Designing an antibody Fv against a dissimilatory sulphite reductase D domain

The binder covers a surface made of charged helices, strands bearing exposed tyrosines, and a short glycine-containing loop. This surface belongs to a dissimilatory sulphite reductase D domain-containing protein from Nitrospirota. All structures and changes in binding described here are computed, not measured.

Target sequence: MEKEEVKKKIYELVEKSTGKKKLKSSDIQKTVSADAGISRDEVKDALRDLVDEGKLIYTYFGGSFVEIPPQQ

Starting Fv: VH: EVQLQQSGAELVKPGASVKLSCTASGFTFTSKESHWVKQRPEQGLEWIGRIDLEDGDTRYDPKFQGKATITADTSSNSAYLQVSSLTSEDTAVYYCARRTYIRLGMGYWGQGTSVTVSS VL: DIQMTQTTSSLSASLGDRVTISCRASQDVDEDLNWYQQKPDGTVKLLIYYADRLFSGVPSRFSGSGSGTDYSLTISNLEQEDVATYFCQQFYDGPVTFGGGTKLEIK

The predicted pose of the binder on its target:
């Protein structure tokens, strides 16, 4: 599976969860890995790229959770 | 460029309180989190807690619950750390640090404020 | 709480050397692991975030690696300005915690 397709799945999961459930990177890895039939390492790598690109952020609430950045 | 300027050195007596300040300049967007870190002489870095600059939510290491109070004033782009009931164990350098929305880690650090608790 | 252990507390090396500083977490931190440099004057700077990502303005002779519980900071081609104490730190879960630090000296 292409990395850009994995990134899209990650972003959509985080978007769907916004306002409902806070997700750790491990939650994202488990969910997208299972849904797409790919390794957790592949998901983790794509997630790190999304964060580096500024499309997702980490927020501290007694641990780090992945969120969509607030609109500027 | 982003700069964090901390208040000056403090010499204080046991049992008193001290309030340290950290003022940010050069940000092009709101910082996400303001953190405070303690370093006793010849020792490592110890996280105290942080404040979320958007909603004022605070979180502390349990060791500092009731000892430290973190506040912020977004209009002056400042964060504050109050340390109460001072003892010799509170003699340390206190750093503020900021985590922004785009980068992980504490990307910006103040110069540190030395607090000496002496009778 | 997640404990971060840097087994080596001090390290001596020569100019131009390559050194590796280790950090072990008491549980998996999912690469939410950062490295900081503290100069002798107390100045602290972020070097590496997310285990292996180079922070803006940091020389490329610094690199990070690792996963799970085991992480490393590597400094290639040591320079005099690299005299500092290096700390790992996790943001993954619980209170934020730092390693005990590794002091690097140039002999």
């Amino acid at each position: 599976m292409e990395k850009e397709e994995v990134k899209k799945k990650i972003y959509e999961l985080v978007e769907k969860s916004t306002g409902k459930k806070k997700l750790k990177s491990s939650d994202i890895q488990k969910t997208v890995s299972a849904d797409a039939g790919i390794s957790r390492d592949e998901v983790k790598d794509a997630l790190r790229d999304l964060v580096d690109e500024g499309k997702l952020i980490y927020t501290y609430f007694g641990g780090s959770f992945v969120e969509i950045p607030p609109q500027q | 460029e982003v700069q964090l300027q901390q208040s000056g050195a403090e010499l204080v007596k046991p049992g008193a309180s001290v309030k340290l300040s950290c003022t940010a300049s050069g940000f092009t967007f709101t910082s996400k989190e303001s953190h405070w870190v303690k370093q006793r002489p010849e020792q490592g870095l110890e996280w105290i807690g942080r404040i979320d600059l958007e909603d004022g939510d605070t979180r502390y290491d349990p060791k500092f619950q009731g000892k430290a109070t973190i506040t912020a004033d977004t209009s002056s782009n400042s964060a504050y750390l109050q340390v109460s009931s001072l003892t010799s164990e509170d003699t340390a350098v206190y750093y503020c640090a900021r985590r922004t929305y785009i980068r992980l880690g504490m990307g910006y650090w103040g110069q540190g404020t030395s607090v000496t608790v002496s009778s | 709480d997640i404990q971060m252990t840097q087994t080596t507390s001090s390290l001596s090396a020569s100019l131009g050397d390559r050194v590796t500083i280790s950090c072990r977490a008491s549980q998996d931190v999912d690469e939410d692991l950062n490295w900081y440099q503290q100069k002798p004057d107390g100045t602290v700077k972020l070097l590496i975030y997310y285990a292996d990502r180079l922070f803006s303005g940091v020389p490329s002779r610094f690199s990070g690696s690792g996963s799970g519980t085991d992480y490393s900071l590597t400094i290639s081609n040591l320079e005099q300005e690299d005299v500092a104490t290096y700390f790992c730190q996790q943001f993954y879960d619980g209170p934020v915690t730092f390693g005990g630090g590794t002091k690097l000296e140039i002999k």

Binder residues are marked HC (heavy chain) or LC (light chain), and unmarked residues belong to the target. Numbering runs sequentially along each chain and follows no antibody scheme. Each trial is made from, and compared with, the parent sequence, meaning the best design so far.

1. Problem: What does LC E31D do in CDR-L1? Solution: It ranks about the same and is not kept. Aspartate, like the longer glutamate, lies against K44 and forms salt bridges with K44 and R48, so either acid seems able to reach this basic helix.

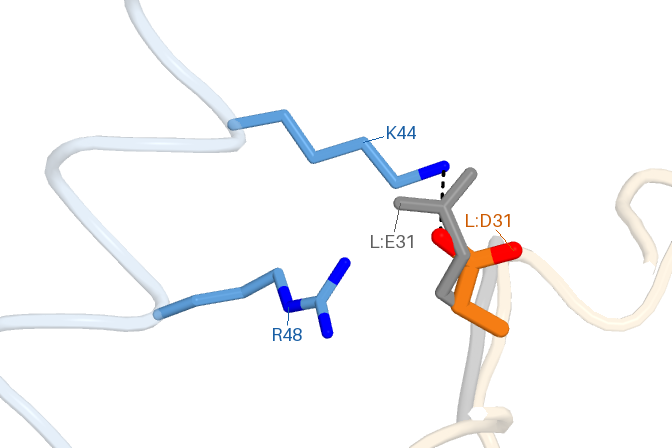
LC E31D beside target K44 and R48, with the old side chain gray, the new one orange and target residues blue. Each close-up shows one of several predicted models, with close polar atoms joined by dashes; some don't hold up in repeat predictions, and the text doesn't count them.

2. Problem: How does HC R59Y fare in CDR-H2? Solution: It gives a poorer predicted binder and is dropped. The arginine rests against the rings of Y60 and F61. The tyrosine variant cannot be placed reliably, so its contacts offer no explanation.

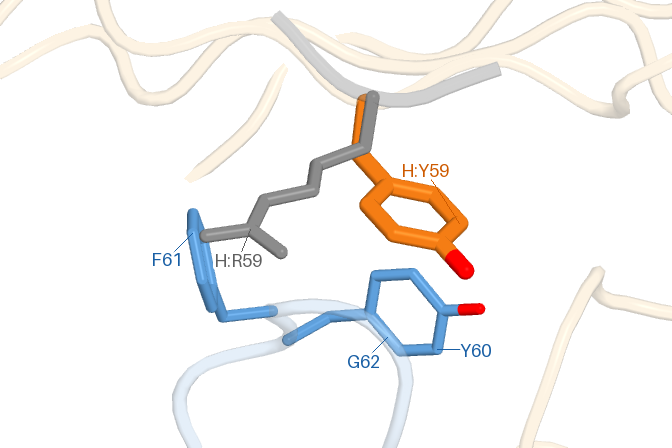
HC R59Y with target Y60, F61 and G62.

3. Problem: What follows from HC R103G in CDR-H3? Solution: The variant is predicted to bind better and becomes the parent sequence. The arginine only grazes D52, and the glycine only grazes Y58. Neighbouring HC I102, however, gains packing against V51 and a backbone-to-backbone hydrogen bond with Y58. Glycine may let the loop settle against the target's strand.

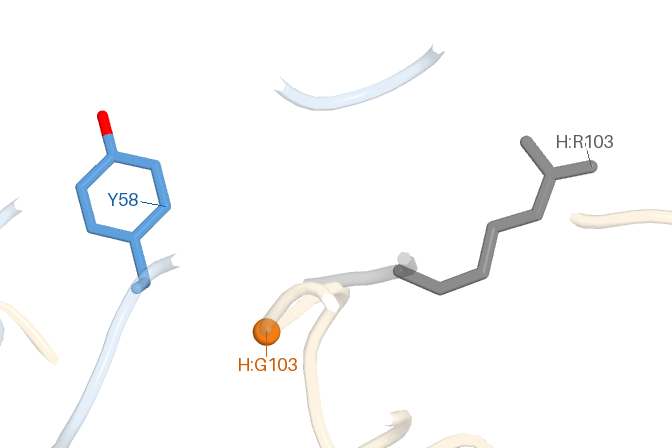
HC R103G near target Y58, with the old binder superimposed on the new pose.

4. Problem: What happens when HC R99Y is combined with LC D93P? Solution: The pair ranks far worse and is discarded. In the parent sequence, HC R99 hydrogen-bonds to S64 and LC D93 forms a salt bridge with K24. The variant has no dependable modelled position. Proline cannot supply the charge and may distort CDR-L3, but either substitution could be responsible.

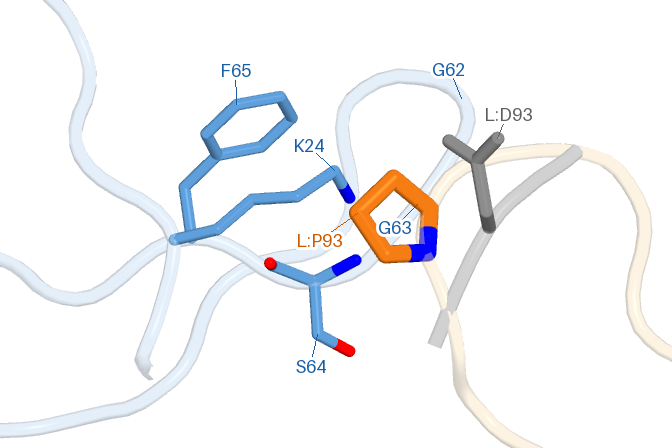
LC D93P near target K24 and G62 to F65, with the variant superimposed on the earlier design's pose.

5. Problem: How do HC S31K and LC G94F act together? Solution: They are predicted to weaken binding greatly, and neither is kept. HC S31 has no consistent target contact, whereas the backbone of LC G94 hydrogen-bonds to Y60 and to the backbone of G62. A phenyl ring might crowd this close approach, though the new geometry is uncertain and the lysine may contribute.

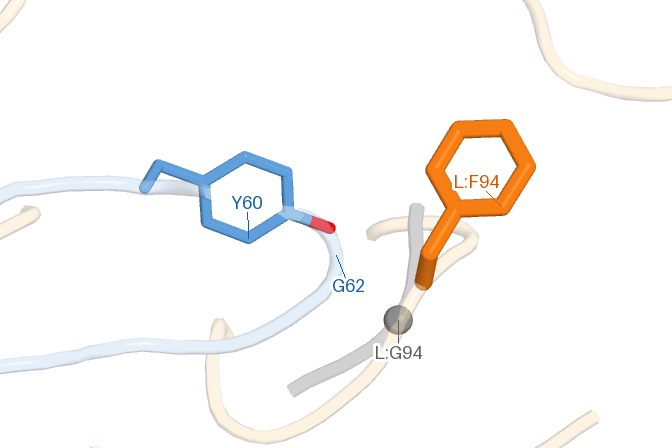
LC G94F with target Y60 and G62.

6. Problem: Does lengthening an acid in CDR-L2, through LC D52E, matter? Solution: The variant ranks worse, so aspartate stays. The salt bridge with R48 survives, and HC K32 gains contact with I57. However, HC I102 loses its contacts with V51 and Y58, and LC E31 no longer lies against K44. The longer side chain may keep its partner by shifting the rest of the interface.

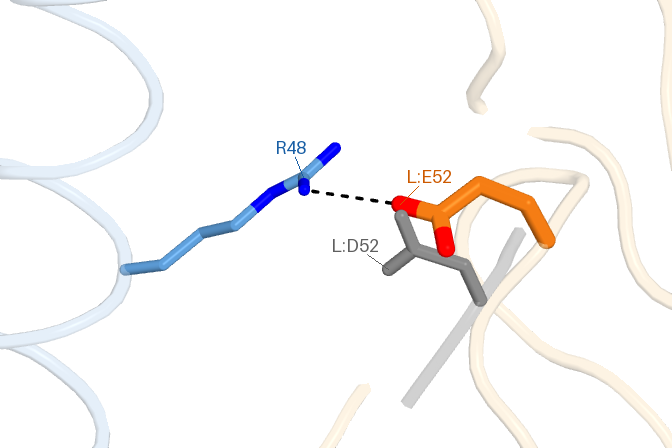
LC D52E with target R48.

7. Problem: What is the effect of LC D93A alone? Solution: The variant is far less likely to bind, by the model, and is set aside. Alanine removes the carboxylate that pairs with K24, and no trustworthy binding arrangement emerges. This single substitution suggests that the aspartate is an important anchor for CDR-L3.

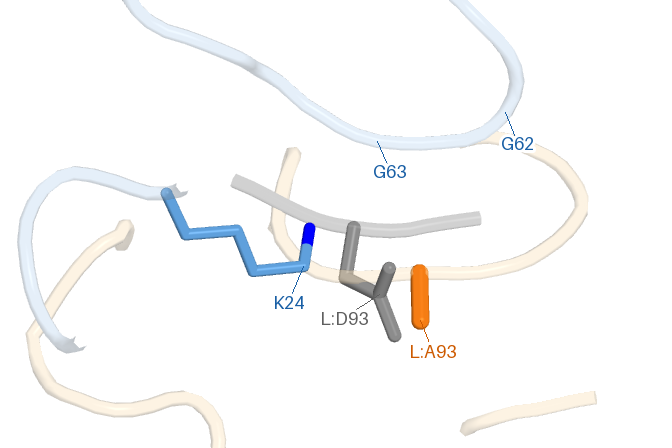
LC D93A with target K24, G62 and G63.

8. Problem: How does LC Y92I with LC D93G compare? Solution: It is a far poorer predicted binder and is dropped. LC Y92 lies against K24, hydrogen-bonds to S26, and uses its backbone to bond with K24 and S64. Where the replacements sit is unclear. Losing the LC D93 salt bridge could be enough to explain the result, so the tyrosine's own importance remains open.

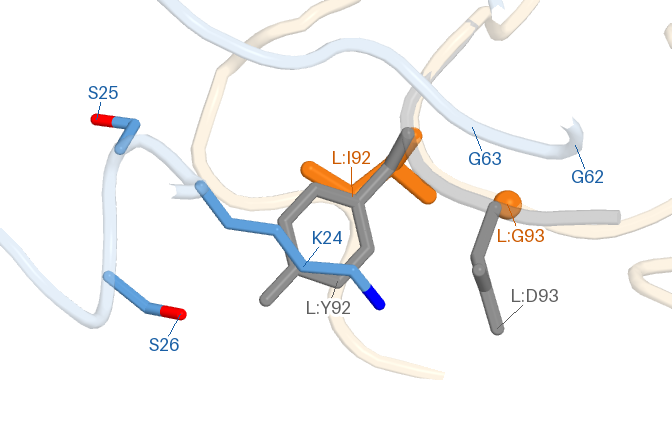
LC Y92I and LC D93G with target K24, S25, S26, G62 and G63.

9. Problem: What comes of pairing HC I102R with LC F91E? Solution: The pair is predicted to strengthen binding, and both are carried forward. HC R102 keeps the isoleucine's contacts with V51 and Y58 and adds hydrogen bonds to the backbone of V51 and D52, a natural role for a long hydrogen-bond donor. LC E91 gives up ring packing against Y60 but retains the backbone bonds to S64, while HC R99 loses its own bond to S64. Neither substitution can be credited separately.

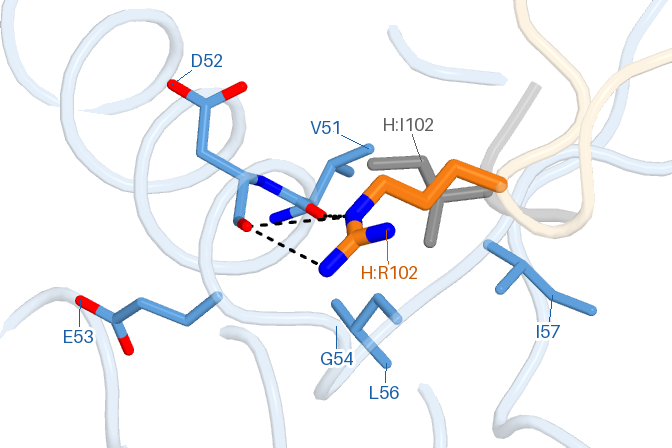
HC I102R with target V51, D52, E53, G54, L56 and I57.

10. Problem: What does a larger hydrophobic side chain, HC L104F, do in CDR-H3? Solution: The variant is predicted to bind worse, so leucine remains. Phenylalanine keeps the contact with Y58 and also reaches V51, but the backbone of LC Y50 loses its hydrogen bond to R48. The added bulk may cost more nearby than it gains in packing.

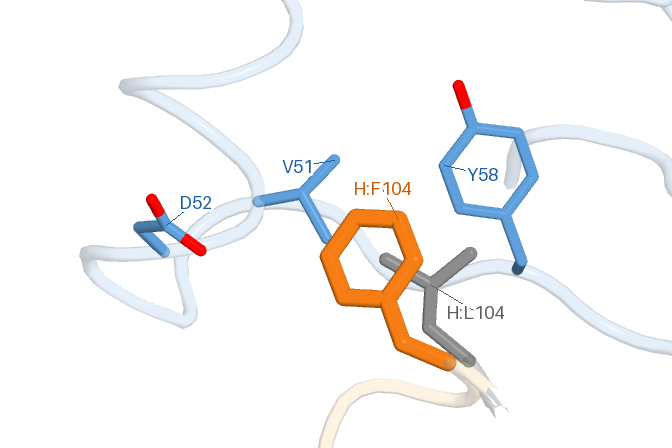
HC L104F with target V51, D52 and Y58.

11. Problem: How does the combination of HC E33L and LC Y50W fare? Solution: It ranks far worse and is not adopted. HC L33 still touches Y60 but cannot make the glutamate's hydrogen bond to its backbone. LC W50 keeps the R48 contacts and trades a hydrogen bond to Y58 for packing against V51 and Y58. Some contacts form elsewhere, while HC R102 loses its bond to V51 and LC Y92 its packing against K24. Lost hydrogen bonds may outweigh the added packing, although the two substitutions cannot be separated.

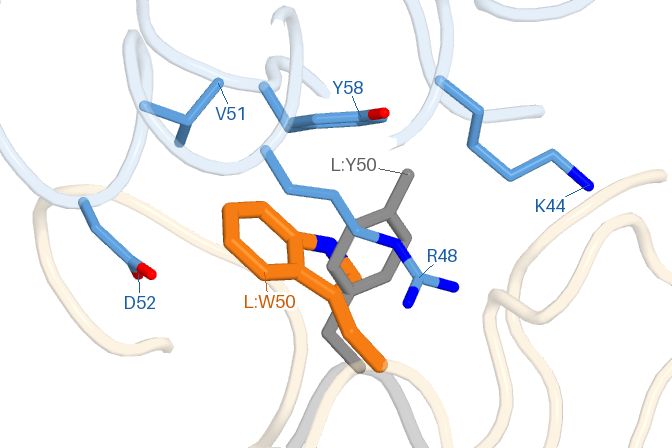
LC Y50W with target K44, R48, V51, D52 and Y58.

12. Problem: What happens with LC Y50D in CDR-L2? Solution: This is a better predicted binder and becomes the parent sequence. Aspartate gives up the tyrosine's packing against R48 and hydrogen bond to Y58, keeps the backbone bond to R48, and forms salt bridges with K44 and R48. LC D30 exchanges its links to S25 and K44 for a bond to the S26 backbone, and HC E54 meets P70. A small acid appears to suit this basic patch better than a ring.

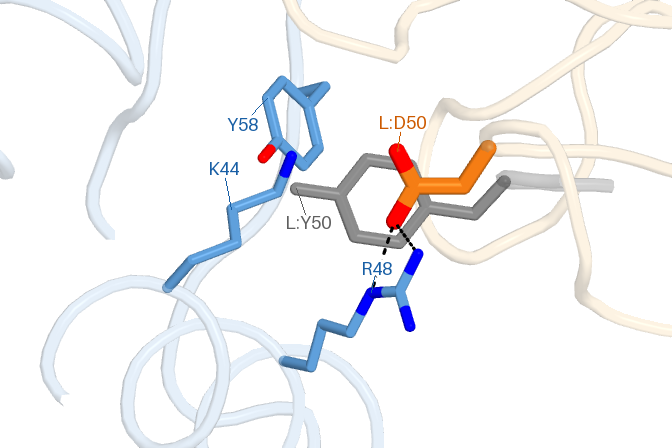
LC Y50D with target K44, R48 and Y58.

13. Problem: What does LC G94W do in CDR-L3? Solution: It is predicted to weaken binding sharply, and glycine is retained. The glycine backbone bonds to Y60 and G62, whereas the tryptophan variant finds no convincing placement. Together with trial 5, this suggests that there is no room for a large ring where the two loops meet.

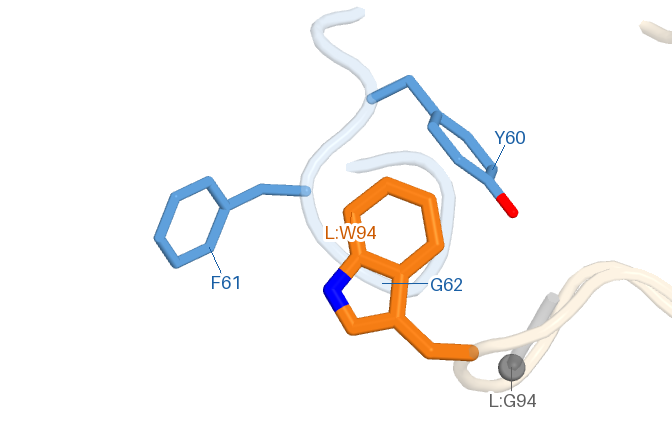
LC G94W with target Y60, F61 and G62.

14. Problem: How does LC D93V compare with the parent sequence? Solution: It ranks far worse and is rejected. Valine loses the K24 salt bridge and merely brushes G62 and G63. The other acids rearrange, with LC D30 taking K44 back from LC D50 and LC E31 pairing with R48, but this apparently cannot compensate. As with alanine, the missing charge is a likely cause.

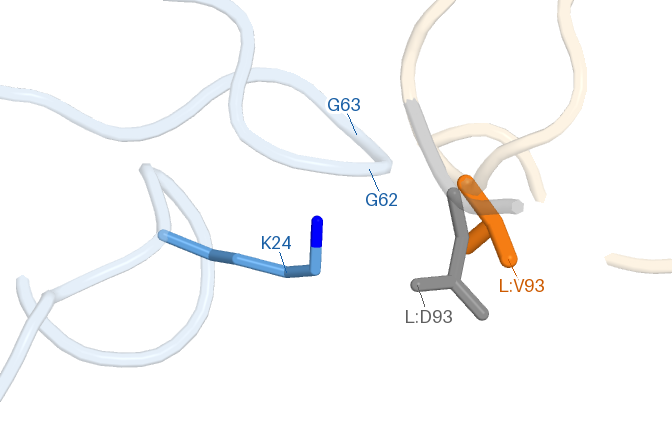
LC D93V with target K24, G62 and G63.

15. Problem: What results from HC R59T together with LC P95F? Solution: By the model, the variant is much less likely to bind, and it is dropped. HC R59 rests on Y60 and F61, while LC P95 has only a glancing contact with Y60. The new arrangement is unresolved. Lost arginine packing, a change in CDR-L3 shape, or both could be at work.

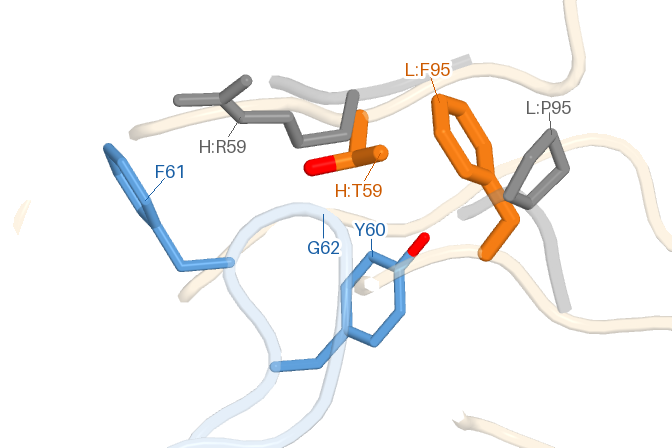
HC R59T and LC P95F near target Y60, F61 and G62, with the variant superimposed on the earlier design's pose.

16. Problem: What is the effect of HC R99W in CDR-H3? Solution: The variant is predicted to bind far worse, so arginine stays. In this parent sequence, the arginine only skims Y58, T59, Y60 and S64, but it lies in the middle of the interface. The variant cannot be positioned with confidence. A rigid ring may fit poorly here, which would also agree with trial 4.

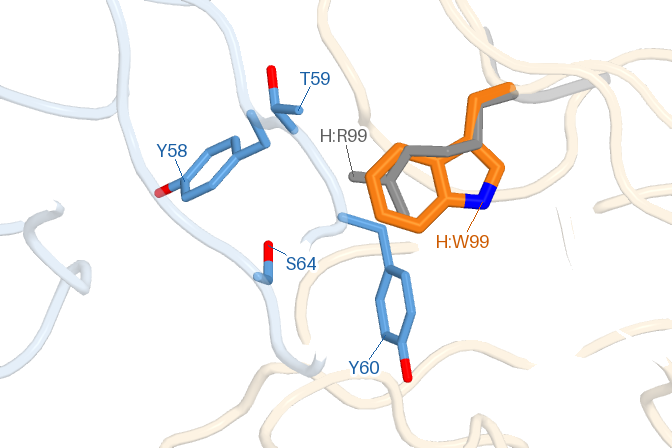
HC R99W with target Y58, T59, Y60 and S64.

17. Problem: How do LC R53E and LC D93S perform together? Solution: They make a much poorer predicted binder, and neither is kept. LC E53 turns a like-charge approach to R48 into a salt bridge, but gives up the arginine's bridge to D52. LC S93 loses K24 and scarcely reaches G62 and G63. Links from HC R102 to D52, LC D30 to the S26 backbone and LC D50 to K44 also disappear. Trials 7 and 14 suggest that losing LC D93 would suffice, leaving the effect of LC R53E unknown.

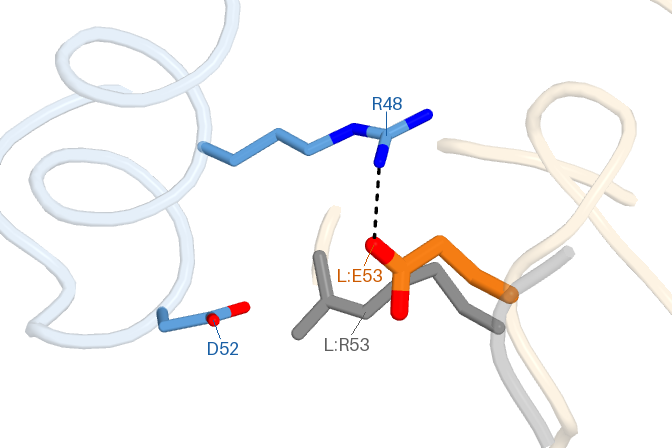
LC R53E with target R48 and D52.

18. Problem: What happens when LC D30Q accompanies LC E31D? Solution: The pair ranks better, and both are kept. LC Q30 stays against S26 and replaces the hydrogen bond to its backbone with one to R40, while LC D31 preserves the K44 salt bridge. LC E91 gains packing against S64, although HC R59 leaves F61 and LC Y92 loses its bond to S26. LC E31D was neutral in trial 1, which hints that the glutamine matters, but that comparison used a different parent sequence.

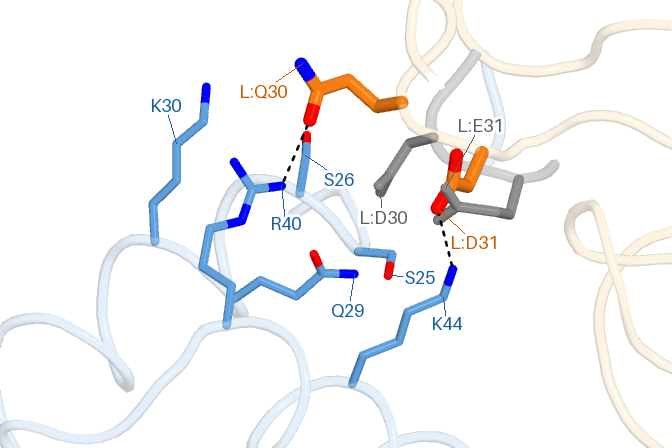
LC D30Q and LC E31D with target S25, S26, Q29, K30, R40 and K44.

The best design overall comes from trial 18 and carries HC I102R, HC R103G, LC D30Q, LC E31D, LC Y50D and LC F91E. It is predicted to bind far better than the starting Fv, and its interface is modelled with confidence.

Final Fv: VH: EVQLQQSGAELVKPGASVKLSCTASGFTFTSKESHWVKQRPEQGLEWIGRIDLEDGDTRYDPKFQGKATITADTSSNSAYLQVSSLTSEDTAVYYCARRTYRGLGMGYWGQGTSVTVSS VL: DIQMTQTTSSLSASLGDRVTISCRASQDVQDDLNWYQQKPDGTVKLLIYDADRLFSGVPSRFSGSGSGTDYSLTISNLEQEDVATYFCQQEYDGPVTFGGGTKLEIK

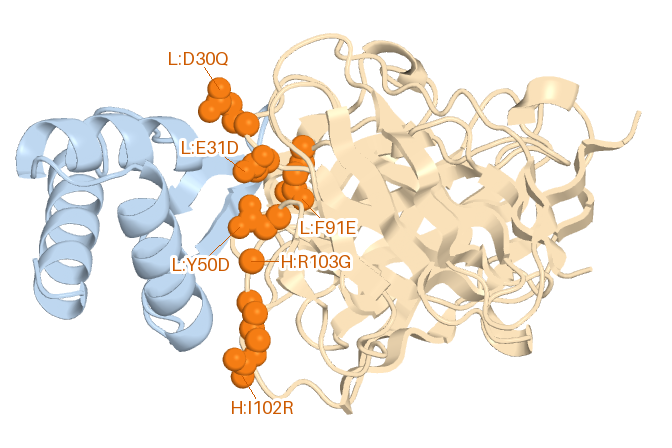
The whole final complex, with the target pale blue, the binder pale orange and side chains that differ from the start shown as orange spheres.

The predictions favor a binder that holds CDR-L3 close to the target, with aspartate at LC 93 for K24, glycine at LC 94 for Y60 and G62, and LC E91 bonding to S64. Along the basic helix, they favor short acids at LC 31, 50 and 52 facing K44 and R48, with glutamine at LC 30 reaching R40. Y60 is enclosed by HC E33, HC W47, HC R50, HC R59 and LC V96, while HC R99 and HC L104 cover Y58. CDR-H3 ranks better with glycine at HC 103. Arginine at HC 102 is less certain, since it arrived in a pair and has no clear contact in the final complex.

The predictions argue against removing the charge at LC 93, placing aromatic rings at LC 94, HC 59, HC 99 or HC 104, and lengthening the acid at LC 52. On this surface, they tend to favor matched charges and close backbone hydrogen bonds over added hydrophobic bulk.